# Minibinder mutations at the interface with a fumarase related protein

Target, fumarase related protein: MDIAARVRDALVRAGTTTPPDVMRAYKRALAREEDEKAAWILELLIKNARIAEESGRPLCDDTGIPHVIVEVGEDALLPGGFFNLIRRGIAEGLLKLPGRPMAVRGDEIERIEQSRGLYSDPSKLQPAPFLVESVPGDEVRIHVLLLGGGPEIRARTRRVFHRHSYRKVFEEVLTWMKTEVPLLGCTPCIPVIGIGRTHFEATSLMLRAMATGSLDEQSEIEDYITESLNSTGTGPLGLGGSTTALGSLVNVGPQRASGVRIVSMRLACCVEPRRATIKL

Starting binder: MKKITLDELREIIQLLVSIYIKTSLNNAKPLTEKEKKKGEELIKIMKEYDFSEKHIKIFKKLLKKAK

Here is the predicted structure of the unmutated complex.
Amino acid sequence: MDIAARVRDALVRAGTTTPPDVMRAYKRALAREEDEKAAWILELLIKNARIAEESGRPLCDDTGIPHVIVEVGEDALLPGGFFNLIRRGIAEGLLKLPGRPMAVRGDEIERIEQSRGLYSDPSKLQPAPFLVESVPGDEVRIHVLLLGGGPEIRARTRRVFHRHSYRKVFEEVLTWMKTEVPLLGCTPCIPVIGIGRTHFEATSLMLRAMATGSLDEQSEIEDYITESLNSTGTGPLGLGGSTTALGSLVNVGPQRASGVRIVSMRLACCVEPRRATIKL
Amino acid sequence: MKKITLDELREIIQLLVSIYIKTSLNNAKPLTEKEKKKGEELIKIMKEYDFSEKHIKIFKKLLKKAK
Repeated sequence: MDIAARVRDALVRAGTTTPPDVMRAYKRALAREEDEKAAWILELLIKNARIAEESGRPLCDDTGIPHVIVEVGEDALLPGGFFNLIRRGIAEGLLKLPGRPMAVRGDEIERIEQSRGLYSDPSKLQPAPFLVESVPGDEVRIHVLLLGGGPEIRARTRRVFHRHSYRKVFEEVLTWMKTEVPLLGCTPCIPVIGIGRTHFEATSLMLRAMATGSLDEQSEIEDYITESLNSTGTGPLGLGGSTTALGSLVNVGPQRASGVRIVSMRLACCVEPRRATIKL
Repeated sequence: MKKITLDELREIIQLLVSIYIKTSLNNAKPLTEKEKKKGEELIKIMKEYDFSEKHIKIFKKLLKKAK
């Protein structure tokens, strides 16, 4: 079993293929959309996804930053060099996708300033530090995500005073979303929300929801968020209509005694989530 | 009949995003001359492919609104 090759192929799949649940959500949204312009735009977005997948081409010109979540079964054995194989697979995937030049050259100051240009080699784009989770059983799963810049600029991780009301927490998060949705440009979106005890944990929970959550099944809270955004009339690509969000993904983790919740929110854009999972 | 290429389809989508930015976010600034020319080129391309006259009319209306 060649772990590097499987990770390579997963990165390419993440970058070229819309997840089936997301495609089903697009088709449901198209069927419900009453604004002719918005319906046409949804058709264009669906066609973009189909042609990208059929031709093996990237869904978006923005390569995105590779993120990896590894679920390690409690009874699993990892081969030697496991994480080096994942890094090699990511690098090979960025060559094969292909990624565009995005990695900034230079020392620490020059990287901040972007004063020495970019590496021409797309594989120089380092993945984010890996998240590793221990899970029941003996399976190992590798989730690859590509995170685009637009949604990242709009993301927010902050404390919310809960006042013993989950509705007040989500109402404040909806205020954040309503501020950021018009600036996203590439709607419809999928709000992705993680609620945890620290900024790191909340963001990790949000990424996990993005990696493995399904739009086929929506909770009352996920429906509430989706319907609240759809009532704004922003519509696909911001050009009006009812389809501002396709559905929502919420992951609530463990909490501690506190007057606050730490909430991480990302508005996955019209080409996100870009994800793929390997089961070893 | 010709199938639209991914690049051509993305040019349509990108121009729609530009229309939104210019009409809604940037104080109703007009499209540049380059964007207007791209819009006319894309209308010709859409007529060569299997785009309905209804959809072509929608696109034209959006372009005119942004001018």

All structures and binding effects below were computed rather than measured, and experiments might show otherwise.

## Helices 1 and 3 of the binder

In step 1, L9I, V17I, S18I and Y49H together appeared to help predicted binding, and the variant became the working design. Like their predecessors, binder Ile9 lay against target Leu44, Lys47 and Asn48, and binder Ile17 against target Leu237. Binder positions 18 and 49 made no lasting contact before or after, so the contacts did not explain the gain.

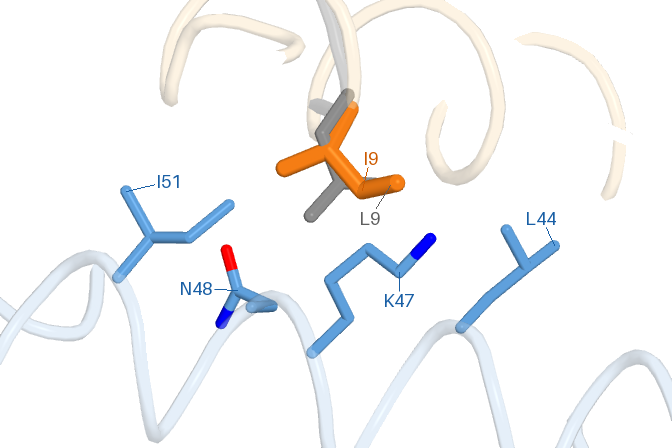
L9I beside target Leu44, Lys47, Asn48 and Ile51, with the old side chain gray, the new one orange and target residues blue. The close-ups each come from a single predicted structure, whose polar contacts are dashed; the text counts only contacts that most of the models share.

Step 2, L25W, H55E, I58Y and L62W, rendered the binder less sticky in the model and was dropped. Binder Trp25 gained a hydrogen bond to the backbone of target Pro182, and binder Trp62 reached beyond target Lys37 to Trp40, Ile41 and Leu239. However, binder Tyr58 hydrogen-bonded to target Glu36 while giving up isoleucine's contact with Trp40. Binder Glu55, although hydrogen-bonded to target Trp40, brought negative charge near target Glu43. These costs may have outweighed the new contacts.

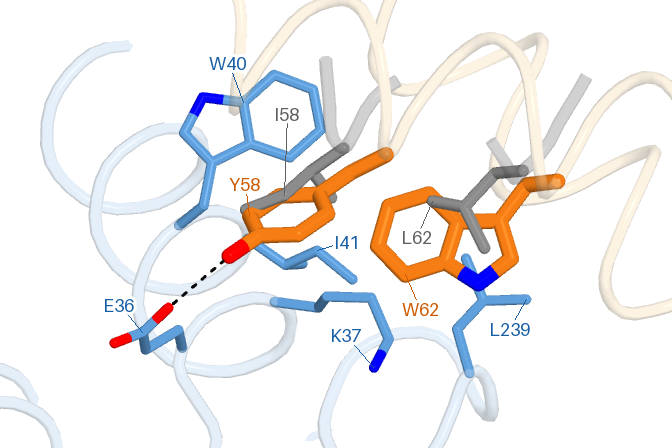
I58Y and L62W beside target Glu36, Lys37, Trp40, Ile41 and Leu239.

With I4A, R10W, K54N and I58D in step 3, the binder was predicted to hold the target far less firmly, and the mutations were discarded. No reliable complex emerged. Binder Arg10 had hydrogen-bonded to target Asn48 and the Pro58 and Leu59 backbone and paired with Asp61, a network tryptophan could hardly reproduce. The variant also removed binder Lys54's salt bridge to target Glu36 and put a charge where binder Ile58 had covered target Trp40.

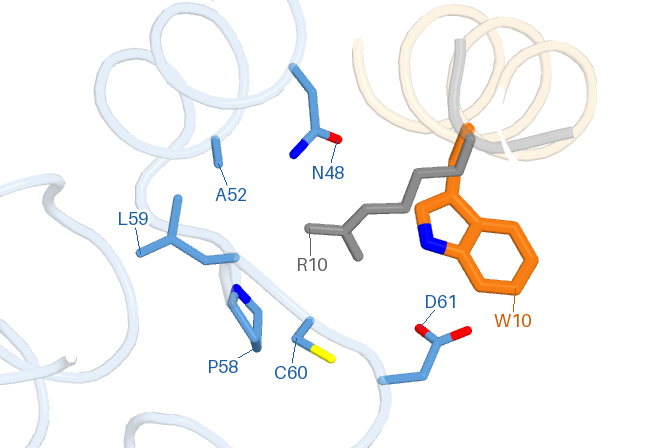
R10W, overlaid on the earlier design's pose, near target Asn48, Pro58, Leu59 and Asp61.

## Binder position 10 and the target's Trp40 patch

Step 4, I9L with R10Q, seemed neutral for predicted binding, leaving the working design unchanged. Binder Leu9 touched the same residues as isoleucine. Binder Gln10 lost the salt bridge to target Asp61 and the packing against Leu59, but its amide preserved the hydrogen bonds to Asn48 and the backbone. This suggested that the positive charge was dispensable.

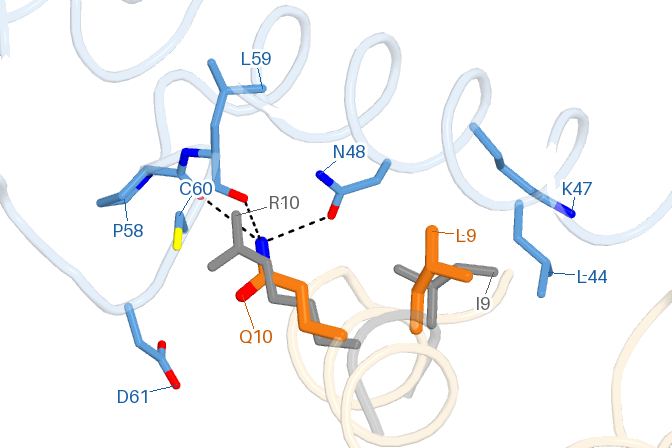
R10Q and I9L beside target Leu44, Asn48, Pro58, Leu59 and Asp61.

R10M and K54V, in step 5, made the modelled binder less sticky and were not kept. Binder Met10 rested against target Cys60, but its side chain could not donate arginine's hydrogen bonds. Binder Val54 only grazed target Glu36, where lysine had formed a salt bridge. Either loss of polar pairing could have contributed.

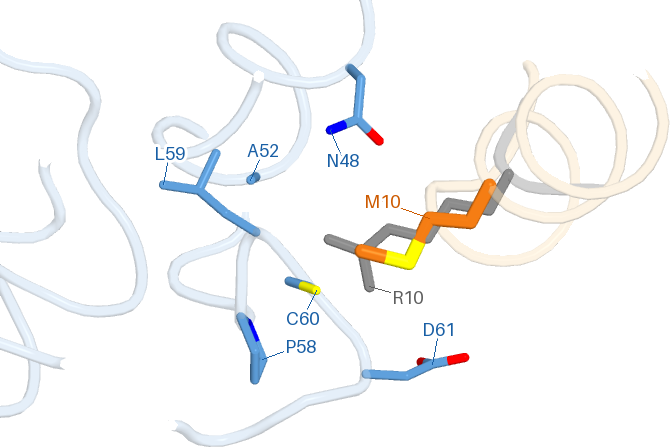
R10M beside target Asn48, Pro58, Leu59, Cys60 and Asp61.

With Q14K and F59W in step 6, the predicted hold on the target loosened, and the working design stood. Binder Lys14 formed a salt bridge with target Asp61, which glutamine had hardly reached, and binder Trp59 lay against target Trp40 as phenylalanine had. Binder Leu16, however, lost contact with Trp40, perhaps because the larger ring disturbed the packing there.

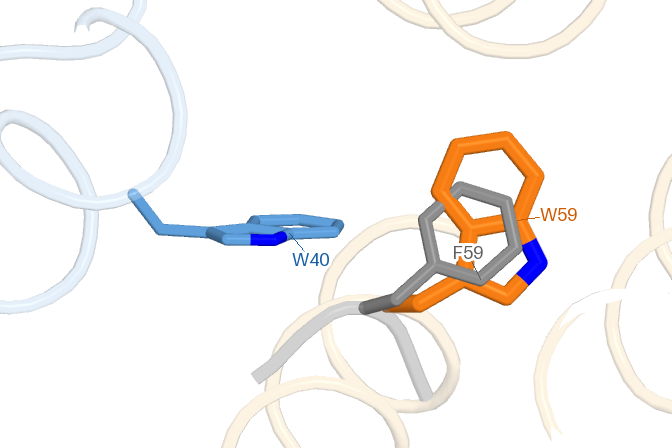
F59W beside target Trp40.

Step 7, L6I with L16E, appeared to hurt predicted binding severely and was rejected. The binder could not be placed with confidence. Its Leu16 had nestled against target Trp40, Leu237 and Leu239, an oily surface where burying a carboxylate would probably be costly. Branching close to the backbone at binder position 6 might also have spoiled the fit against target Ile51 and Ala52.

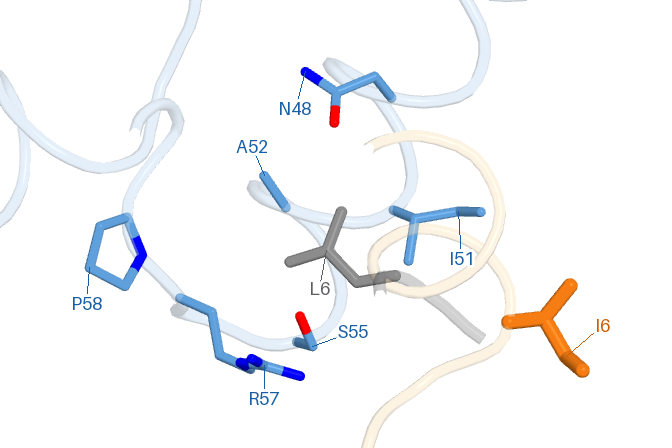
L6I, overlaid on the earlier design's pose, near target Asn48, Ile51, Ala52 and Arg57.

## Around target Asn48 and Arg57

In step 8, I9Y, R10L, L25F and L62A left the binder far less sticky by prediction and were set aside. There was no trustworthy pose to inspect. Binder Leu10 could not supply arginine's hydrogen bonds, Tyr9 may have been too bulky beside target Leu44 and Asn48, and Ala62 was probably too short to reach target Lys37.

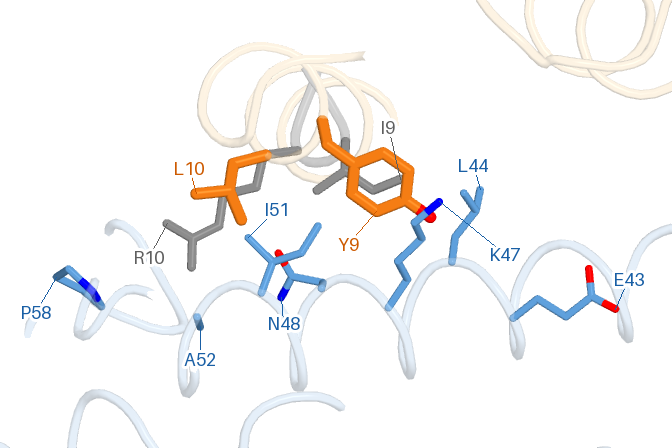
R10L and I9Y beside target Leu44, Lys47, Asn48, Ile51 and Pro58.

With L6N and F51Q in step 9, the modelled binder held the target much less firmly, so neither mutation was retained. Binder Asn6 still touched target Ile51 and hydrogen-bonded to Arg57, but lost leucine's packing against Asn48 and Ala52. Binder Gln51 abandoned target Trp40 and Leu44, and binder Arg10 lost its bond to target Asn48. The amides seemed poor replacements for nonpolar packing.

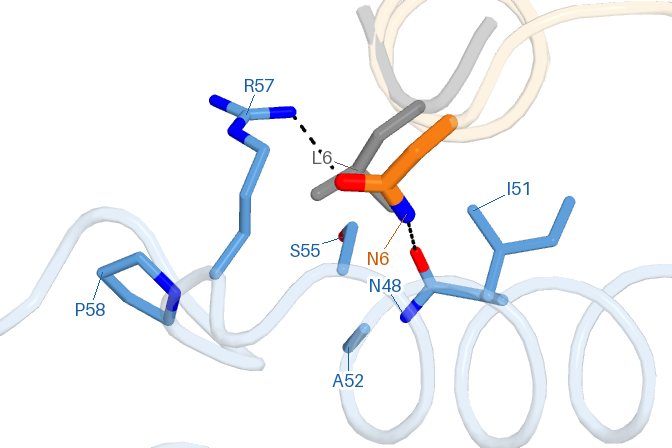
L6N beside target Asn48, Ile51, Ala52 and Arg57.

Step 10, L6A with R10V, seemed to harm predicted binding greatly and was also dropped. Binder Ala6 retained only target Arg57, while binder Val10 merely brushed target Asn48 and made none of arginine's polar bonds. New contacts from binder Ile9 to target Ile51 and binder Ile13 to target Leu237 apparently could not compensate for the shortened side chains.

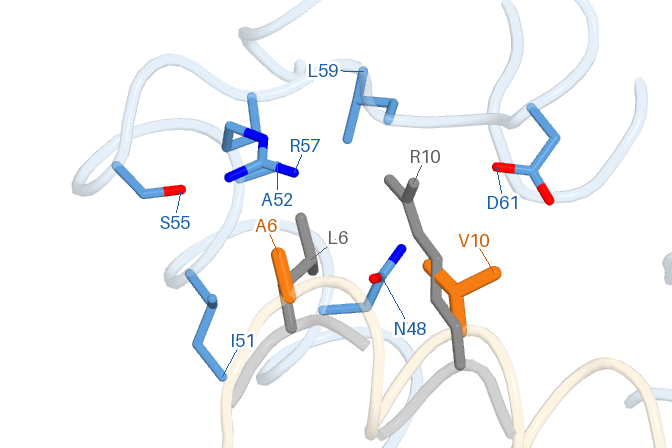
L6A and R10V beside target Asn48, Ile51, Ala52, Arg57, Leu59 and Asp61.

I9M and R10M, in step 11, lowered the binder's computed stickiness and were not carried forward. Binder Met9 kept isoleucine's partners, although binder Ile13 lost target Leu44. As in step 5, binder Met10 traded the polar network for contact with target Cys60, and binder Leu6 lost target Asn48. The repetition pointed to the missing hydrogen bonds, though R10M was never tested alone.

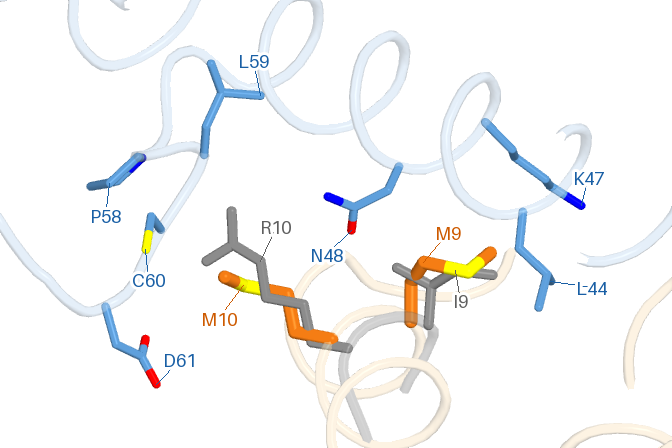
R10M and I9M beside target Leu44, Lys47, Asn48, Leu59 and Cys60.

## The hydrophobic surface and its polar borders

With I13T, L16Y, K54H and H55L in step 12, the predicted hold was far weaker, and the working design remained. No dependable pose was found. Binder Ile13 had covered target Leu44, Leu45 and Asn48, and threonine offered less nonpolar surface. Binder Tyr16 may have crowded the space leucine had filled, while His54 was unlikely to sustain lysine's salt bridge to target Glu36.

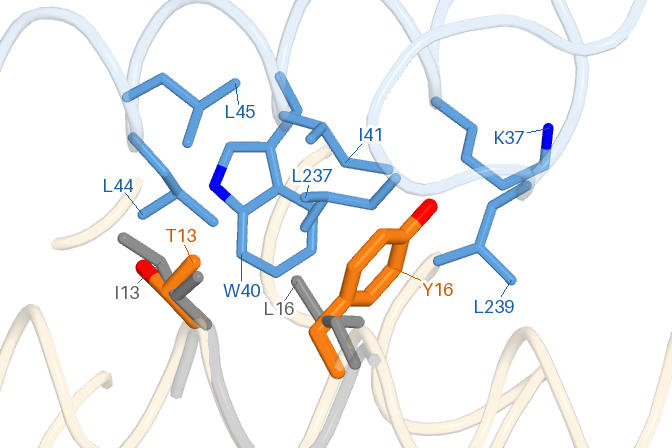
L16Y and I13T, overlaid on the earlier design's pose, near target Trp40, Leu44, Leu45, Leu237 and Leu239.

Step 13, R10Q with K67M, appeared to help predicted binding, and this variant became the working design. Binder Gln10 again kept the hydrogen bonds to target Asn48 and the Pro58 and Leu59 backbone without the Asp61 salt bridge. Neither lysine nor methionine at binder position 67 steadily touched the target. The contacts left the gain unexplained, and since R10Q had been neutral alongside I9L, neither mutation could be credited alone.

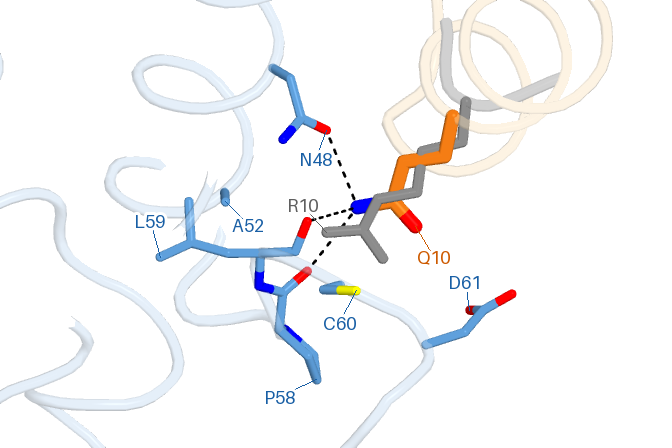
R10Q beside target Asn48, Pro58, Leu59 and Asp61.

In step 14, L6R, I19V, F51L and K54R rendered the modelled binder far less sticky and were discarded. Binder Arg6 bonded to target Asp61 and the Pro58 backbone, but left Ile51 and Ala52 and sat near the like-charged Arg57. Binder Leu51 shifted from target Trp40 and Leu44 to Lys47, and binder Arg54 paired with target Glu43 instead of Glu36. Lost nonpolar packing and charge repulsion probably outweighed the new polar bonds.

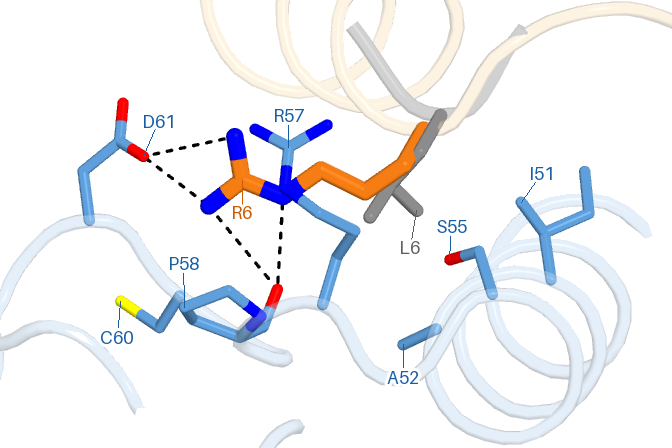
L6R beside target Ile51, Ala52, Arg57, Pro58 and Asp61.

With Q14E, Y20H, F51V and K54M in step 15, the binder was predicted to hold about as firmly, and the working design was retained. Binder His20 kept tyrosine's hydrogen bond to the target Pro182 backbone and added one to Gly238. This may have offset binder Glu14 approaching the like-charged target Asp61, Val51 losing the target, and Met54 touching target Glu36 without a salt bridge. Neither binder Phe51 nor Lys54 therefore seemed indispensable.

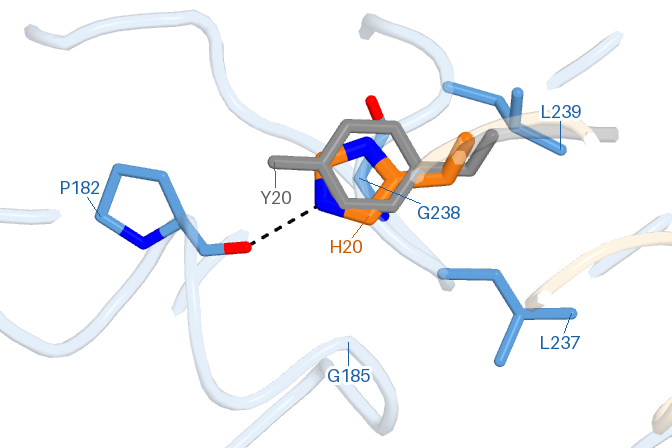
Y20H beside target Pro182, Gly185, Leu237, Gly238 and Leu239.

## What the predictions favored at this site

The best design came from step 13, carried L9I, R10Q, V17I, S18I, Y49H and K67M, and surpassed the start in predicted binding, with a confidently modelled interface.

Final binder: MKKITLDEIQEIIQLLIIIYIKTSLNNAKPLTEKEKKKGEELIKIMKEHDFSEKHIKIFKKLLKKAM

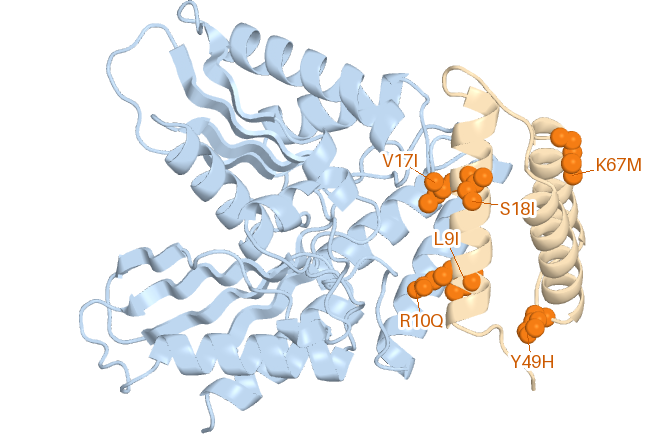
The whole final complex, with the target pale blue, the binder pale orange and side chains differing from the start as orange spheres.

Because mutations always came in groups, preferences at single positions remained inferences. The predictions favored medium-sized aliphatic side chains along binder helix 1: Leu6 against target Ile51 and Ala52, isoleucine or leucine at position 9 and Ile13 against target Leu44 and Asn48, and Leu16 and Ile17 against target Leu237. Binder position 10 was best served by a long hydrogen-bond donor, glutamine or arginine, reaching target Asn48 and the Pro58 and Leu59 backbone. Position 20 suited tyrosine or histidine bonding to the target Pro182 backbone.

Binder Met46, Phe51, His55, Ile58 and Phe59 covered target Trp40, while binder Asp7 and Lys54 paired with target Arg57 and Glu36. The predictions disfavored variants with nonpolar residues at binder position 10, small or polar ones at 6 and 13, or charge or extra bulk at 16 and 58. Added salt bridges did not rescue variants that had lost nonpolar packing.